# Fitting a nanobody to a LuxR family regulator

The surface this nanobody covers is a helix and its flanking segments on a LuxR family transcriptional regulator from Clostridium. The helix begins with acidic side chains and continues into a mix of hydrophobic and uncharged polar ones.

Target sequence: MDGTSKKQIIKEYKQREIEMGIIRIYNTITGYCFVDISNNLYKPFEGIKFQLELGRFKSKQLQKDWNIYGQEPFKFDVVEKLKIDEDATNKQDKDDLEELLQLWISSQGENLKLYD

Starting nanobody: QVQLQESGGGLVQPGGSLRLSCAASGFTFSDYIMSWVRQAPGEGREWVSYIGRSDRVKYYADSVKGRFTIARDNVKNTLYLLMDSLKSDDTAVYYCARLEITPSGGRAVPKVEVWGQGTQVTVSS

Predicted complex (target, then binder):
């Protein structure tokens, strides 16, 4: 049997792994949400959940609610993705993600409640 | 002075198409996030679409997603809205708007300080 070359397998794996976008953690009890850019959407919440369990997450308001309510009332999703441009630099990607985040926030209207 | 001039509106039947244009002058067009906003008779203004300084950053209201396309030409200093599959609910005055981004605590707060005069789109059978 012909084997797939190691280079071809590695290429297909690398292409699968690069997605970017805006992540959200939504508290269904209070209506507050945390939003942030992510340059890697592969399992984007694992590190965040780990920090929240340790009491070390950067948003103190979210950390407090997490300690009070536990994980169950929180919903985790990707709200926008950034179209891939293989010619873009890392800085261009970050700048575009920050713009996308600001536009998403603007589109949500006055009722959006954000954790700091 | 900063000016935005919309054109391309008109009367069209349901299912029809229009292309709106917005000519910009008096500022460095490529430095700004641009948007389309519409206002139906007797209603408030509704955001239709945004386009970032990068062509990758586009956002659409759910009511127009899949039917409308925002584009910009930074050489011609022109913003476009390509409208397909028009419905009677799309009847409105369409405005071109320049977003002012002001950093606040590490988060930009968009404002609209510059508007065009608008172009009427009427979708009627």
């Amino acid at each position: 049997m012909d084997g797939t070359s190691k280079k071809q397998i590695i290429k297909e794996y690398k292409q699968r792994e690069i997605e970017m976008g805006i992540i959200r953690i939504y508290n269904t009890i209070t209506g507050y949400c945390f939003v942030d850019i992510s340059n890697n959407l592969y399992k984007p919440f694992e590190g965040i959940k780990f920090q929240l369990e340790l009491g070390r997450f950067k948003s103190k308001q979210l950390q407090k609610d997490w300690n009070i309510y536990g994980q169950e009332p929180f919903k985790f999703d990707v709200v926008e993705k950034l179209k891939i441009d293989e010619d873009a630099t890392n800085k261009q990607d970050k700048d575009d993600l920050e713009e996308l985040l600001q536009l998403w926030i603007s589109s949500q209207g006055e009722n959006l409640k954000l954790y700091d | 002075q900063v000016q935005l001039q919309e054109s391309g509106g008109g009367l069209v039947q349901p299912g029809g198409s229009l292309r709106l244009s917005c000519a910009a002058s008096g500022f460095t067009f490529s430095d700004y996030i641009m948007s389309w906003v519409r206002q139906a008779p007797g209603e408030g203004r509704e955001w239709v679409s945004y386009i970032g300084r990068s062509d990758r950053v586009k956002y659409y209201a759910d009511s127009v997603k899949g039917r409308f396309t925002i584009a910009r030409d930074n050489v011609k200093n022109t913003l476009y809205l390509l409208m397909d599959s028009l419905k009677s609910d799309d009847t409105a005055v369409y405005y071109c708007a320049r977003l002012e981004i002001t950093p606040s605590g590490g988060r930009a707060v968009p404002k609209v300080e510059v508007w065009g005069q608008g172009t009427q789109v009427t979708v009627s059978s």

The structures are computed, and every verdict on binding is a prediction drawn from a modelled interface, not a measurement. Numbering runs sequentially along each chain, without an antibody scheme. Each trial alters the incumbent, the best design so far.

## Trial 1: Y50→F

Problem: True or false: the Y50→F variant, altered in CDR2, is predicted to bind less tightly than the incumbent.

Solution: False; predicted binding is roughly equal. Either ring rests against target L103. Phenylalanine also reaches target S107, while binder Y59 loses its hydrogen bond to that serine, so gain and loss may cancel. Y50 stays.

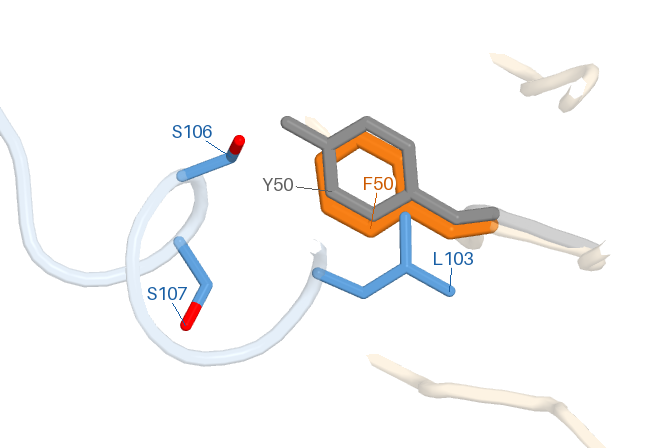
Y50→F, with the old side chain gray, the new one orange, and target L103, S106 and S107 blue. These views use one predicted model apiece and draw its polar contacts as dashes; the text goes by what most predictions agree on, which may be fewer bonds.

## Trial 2: V109→I

Problem: What does V109→I, in CDR3, do to predicted affinity?

Solution: It leaves it about unchanged. Neither side chain keeps a lasting contact with the target, so the extra carbon apparently has nothing to press against. V109 is retained.

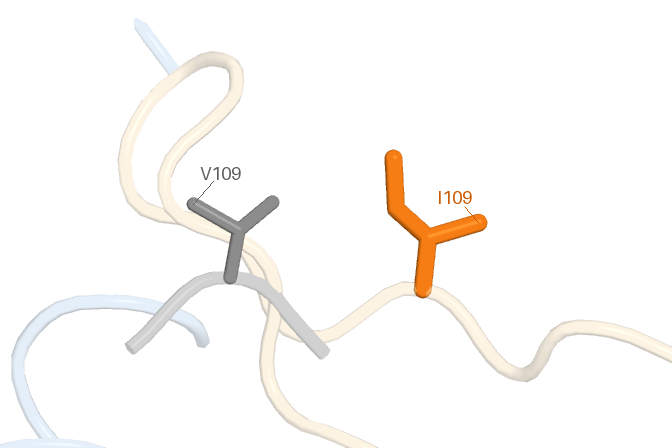
V109→I, with the old binder laid onto the new pose and no target residue near enough to draw.

## Trial 3: R56→H

Problem: Consider R56→H in CDR2. Does it raise, lower or preserve modelled binding?

Solution: It lowers it. Arginine forms salt bridges with target D93 and D96, hydrogen-bonds to the backbone of target K83, and lies against target L82 and D85. Histidine is shorter and mostly uncharged, so it probably cannot serve this acidic patch, though the variant cannot be placed reliably enough to tell. R56 stays.

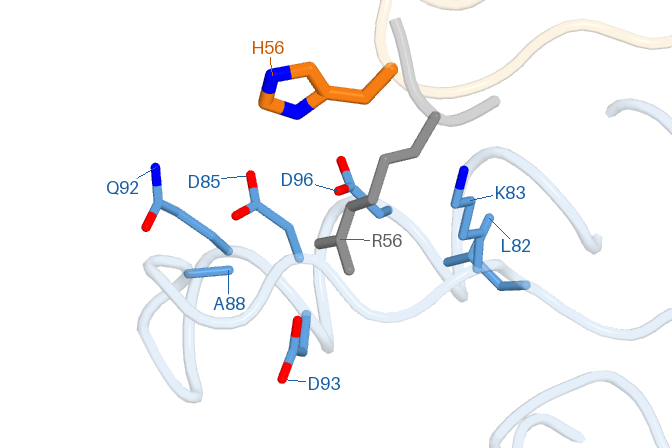
R56→H among target L82, K83, D85, D93 and D96.

## Trial 4: A108→P

Problem: Could you say whether A108→P, in CDR3, is likely to hurt the interaction?

Solution: No, it is predicted to help. Alanine leans on target Q102; proline keeps that contact and adds target I105. Its ring plausibly covers more hydrophobic surface while stiffening the loop. This variant becomes the incumbent.

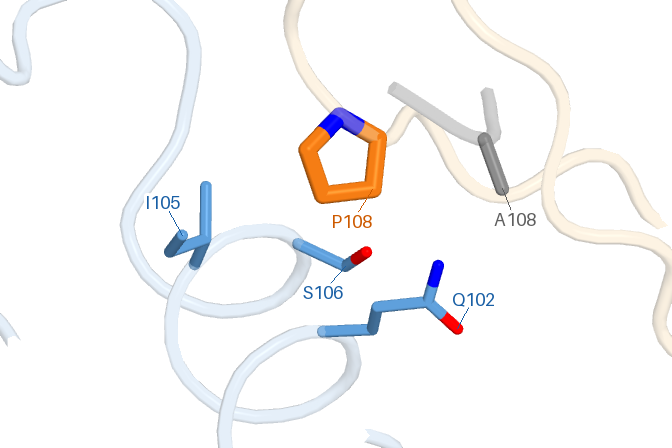
A108→P beside target Q102, I105 and S106, with the old binder laid onto the new pose.

## Trial 5: R53→D, Y59→N and V109→L

Problem: Is the binder improved by R53→D and Y59→N in CDR2, with V109→L in CDR3?

Solution: It appears not; predicted binding worsens. Binder R53 had a salt bridge to target E99, whereas aspartate brings a like charge near target D96 and E99. Binder Y59 lay against target E80, W104 and S107 and hydrogen-bonded to S107 and Q108; the smaller asparagine only grazes E80. Binder position 109 remains marginal. Both repulsion and lost packing are plausible causes, but the trial cannot separate them. The incumbent stands.

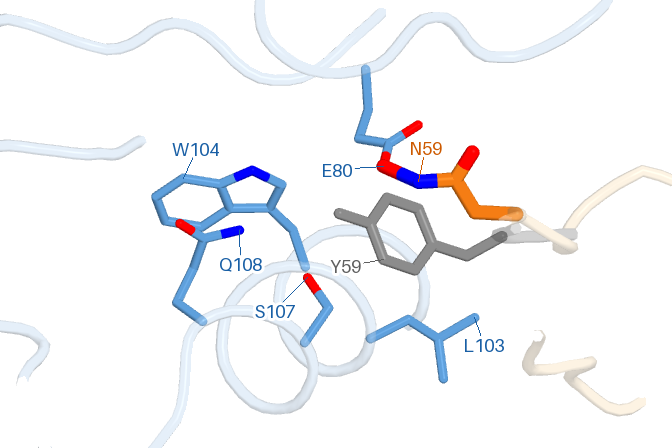
Y59→N near target E80, L103, W104, S107 and Q108.

## Trial 6: G52→H

Problem: True or false: G52→H, in CDR2, weakens predicted binding.

Solution: True, and by a wide margin. Glycine just brushes target E99 and L103, and the histidine variant yields no trustworthy bound arrangement. There may be no room for a side chain here, or the loop may need glycine's backbone freedom. G52 is kept.

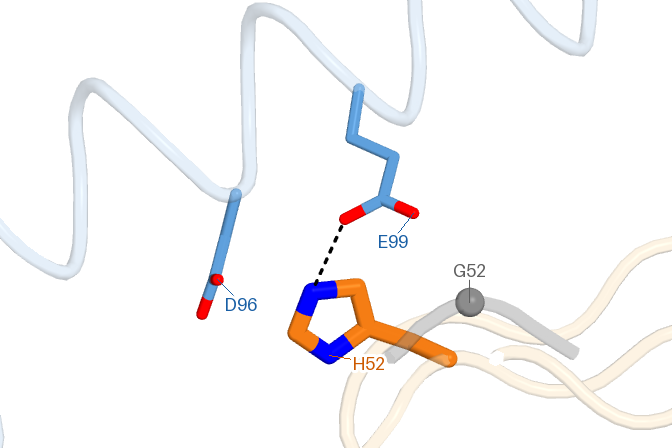
G52→H beside target D96 and E99.

## Trial 7: G52→A, P108→L and P110→H

Problem: What do G52→A in CDR2 and P108→L and P110→H in CDR3 do to predicted affinity?

Solution: They lower it sharply. In the incumbent, binder P108 meets target Q102 and I105, and binder P110 meets target S106. The variant's placement is too uncertain to read new contacts. Losing binder G52 again is suspicious, but removing the prolines could also unsettle CDR3. None of the replacements is kept.

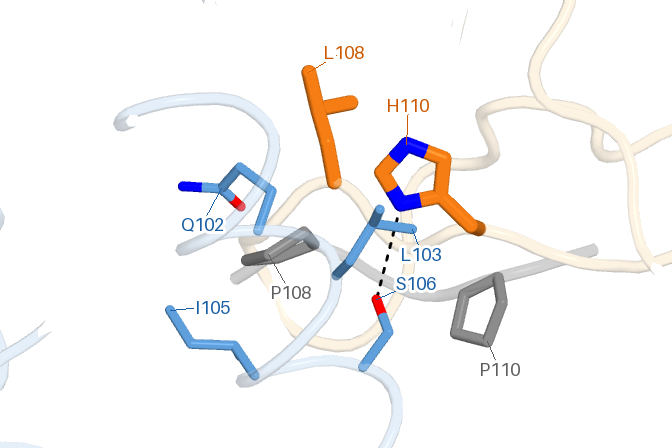
P108→L and P110→H near target Q102, L103, I105 and S106.

## Trial 8: V109→T

Problem: Consider V109→T in CDR3. Does it raise, lower or preserve computed binding?

Solution: It roughly preserves it. Valine and the similarly shaped but polar threonine both merely skim target S106. As with isoleucine, the position seems too peripheral for a modest change to matter. V109 stays.

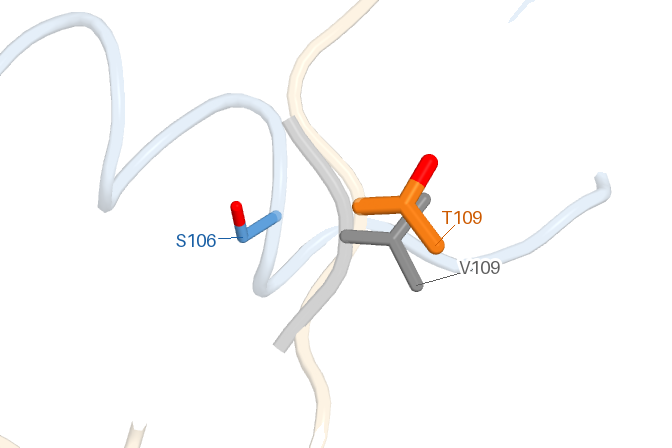
V109→T next to target S106.

## Trial 9: I101→F

Problem: Would you expect I101→F, in CDR3, to hurt the interaction?

Solution: Yes, it is predicted to hurt. Both side chains sit against target L103, but contacts disappear elsewhere. Binder W47, in the framework, leaves target S107, and binder Y59 loses its packing with target W104 and its hydrogen bond to target Q108. The bulkier ring may nudge the neighbouring interface out of position. I101 remains.

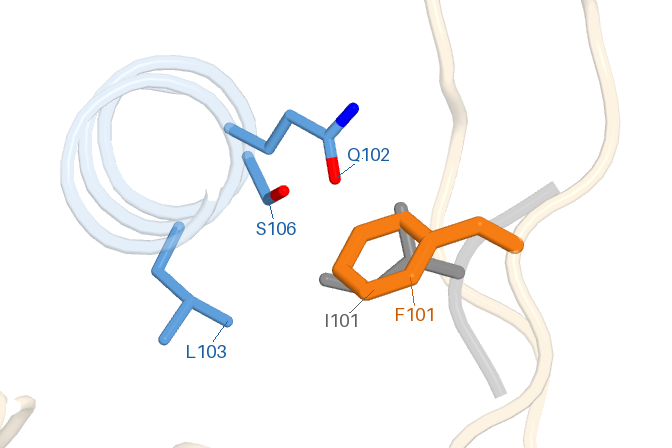
I101→F beside target Q102, L103 and S106.

## Trial 10: D55→P

Problem: Is the binder improved by D55→P in CDR2?

Solution: It appears so, with a large predicted gain. The contacts do not explain it: neither residue steadily touches the target, and binder R56 even loses some packing against target D93. Proline may hold the loop in a suitable shape, and removing a negative charge may ease the approach to an acidic surface. The variant becomes the incumbent.

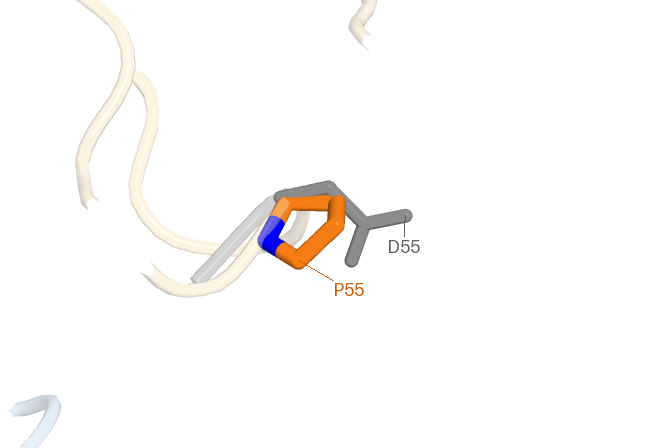
D55→P, with no target residue close enough to draw.

## Trial 11: R53→K, I101→T and R107→Q

Problem: True or false: R53→K in CDR2, with I101→T and R107→Q in CDR3, gives weaker predicted binding than the incumbent's.

Solution: True. Lysine keeps the backbone hydrogen bond to target E99 but, despite its charge, loses the salt bridge. Threonine gives up isoleucine's light touch on the helix. Glutamine settles against target Q102, forfeiting arginine's hydrogen bonds to the backbone of target G109 and L112. Every new side chain is shorter, so lost reach may be responsible, though no single replacement can be blamed. The incumbent holds.

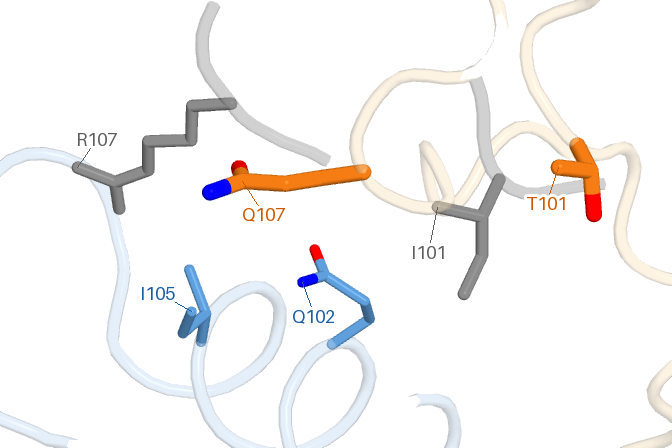
R107→Q and I101→T near target Q102 and I105, with the old binder laid onto the new pose.

## Trial 12: R53→I, P108→N and P110→T

Problem: What happens to predicted affinity with R53→I in CDR2 and P108→N and P110→T in CDR3?

Solution: It falls. Isoleucine retains the backbone hydrogen bond to target E99 but cannot form a salt bridge. Asparagine loses proline's snug fit against target Q102 and I105, while threonine still rests on target S106. The missing charge, the missing packing or both could account for the decline. These replacements are dropped.

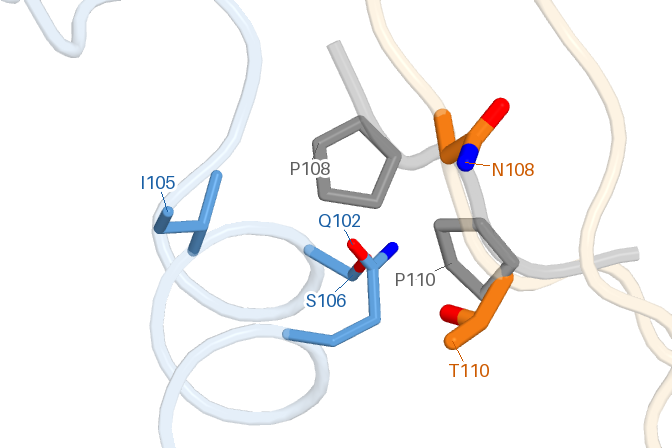
P108→N and P110→T beside target Q102, I105 and S106.

## Trial 13: L99→I, S104→R and P110→A

Problem: Consider L99→I, S104→R and P110→A, all in CDR3. Do they raise, lower or preserve modelled binding?

Solution: They raise it, although their own contacts do not show why. Isoleucine loses leucine's faint contact with target L103, alanine only grazes target S106 where proline sat firmly, and binder position 104 has no steady partner before or after. Elsewhere, binder Y59 gains target L103 and binder I101 gains target Q102, while binder V57 loses target E99. The loop may have reseated, or added positive charge may suit the acidic site. All three replacements enter the incumbent together.

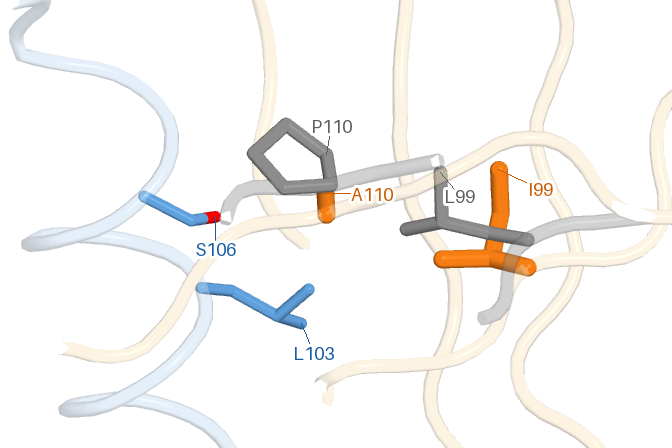
P110→A and L99→I near target L103 and S106.

## Trial 14: R104→K

Problem: Could you tell whether R104→K, in CDR3, is likely to hurt the interaction?

Solution: No, predicted binding stays about the same. Lysine keeps the positive charge and just reaches target E110, where arginine had no lasting contact, and binder V57 regains target E99. Either basic residue seems acceptable at this edge. R104 stays.

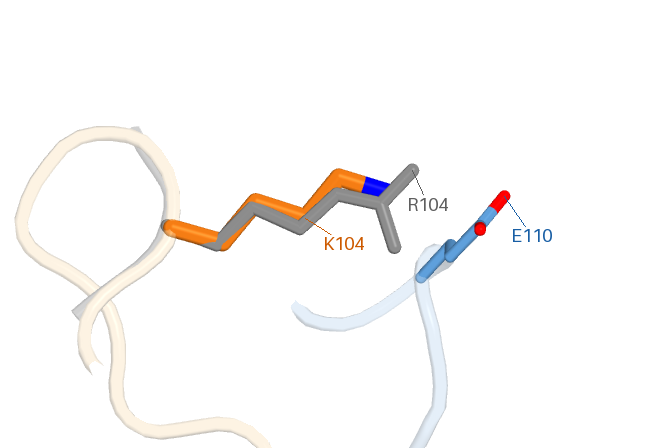
R104→K next to target E110.

## Trial 15: R56→K

Problem: Is the binder improved by R56→K in CDR2?

Solution: It appears not; computed binding worsens. Lysine keeps the salt bridges to target D93 and D96 and even adds target D85. However, it loses the hydrogen bond to the backbone of target K83 and the packing against target L82. Together with the histidine result, this suggests that arginine's broad, flat end offers something beyond charge. R56 is retained.

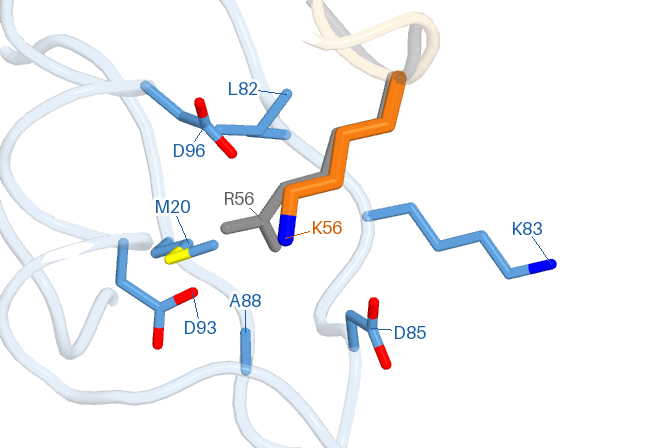
R56→K among target L82, K83, D85, D93 and D96.

## The resulting design

The best design comes from trial 13 and carries D55→P, L99→I, S104→R, A108→P and P110→A. It is predicted to bind far better than the start, with a confidently modelled interface.

Final nanobody: QVQLQESGGGLVQPGGSLRLSCAASGFTFSDYIMSWVRQAPGEGREWVSYIGRSPRVKYYADSVKGRFTIARDNVKNTLYLLMDSLKSDDTAVYYCARIEITPRGGRPVAKVEVWGQGTQVTVSS

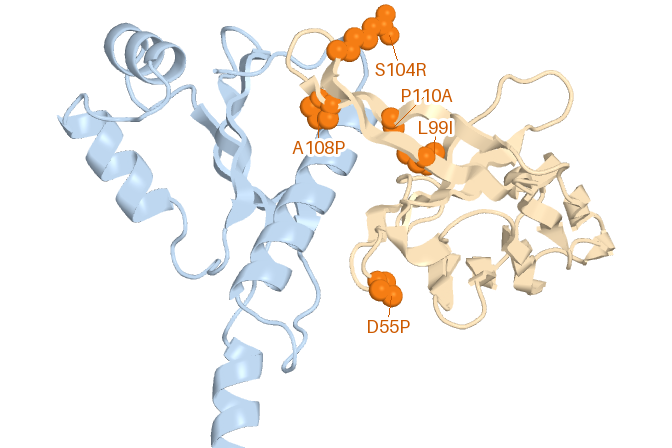
The final complex, with the target pale blue, the binder pale orange, and side chains that differ from the start as orange spheres.

## What this target wants from a binder

At the acidic end of the helix, the predictions favor arginine. Binder R56 engages target D93, D96 and the K83 backbone, and neither histidine nor lysine matches it. Binder R53 pairs with target E99, although its importance is inferred only from combined replacements.

Further along, they favor aromatic and compact hydrophobic side chains: tyrosine or phenylalanine at binder position 50 against target L103, binder Y59 across target W104 and S107, and binder P108 against target Q102 and I105. Binder R107 reaches beyond the helix to the backbone of target L112. Proline at binder position 55 is strongly favored even without a steady contact, while binder positions 104 and 109 tolerate conservative changes.

The predictions argue against replacing binder G52, enlarging binder I101 to phenylalanine and, more tentatively, placing negative charge in CDR2 near the target's acidic patch.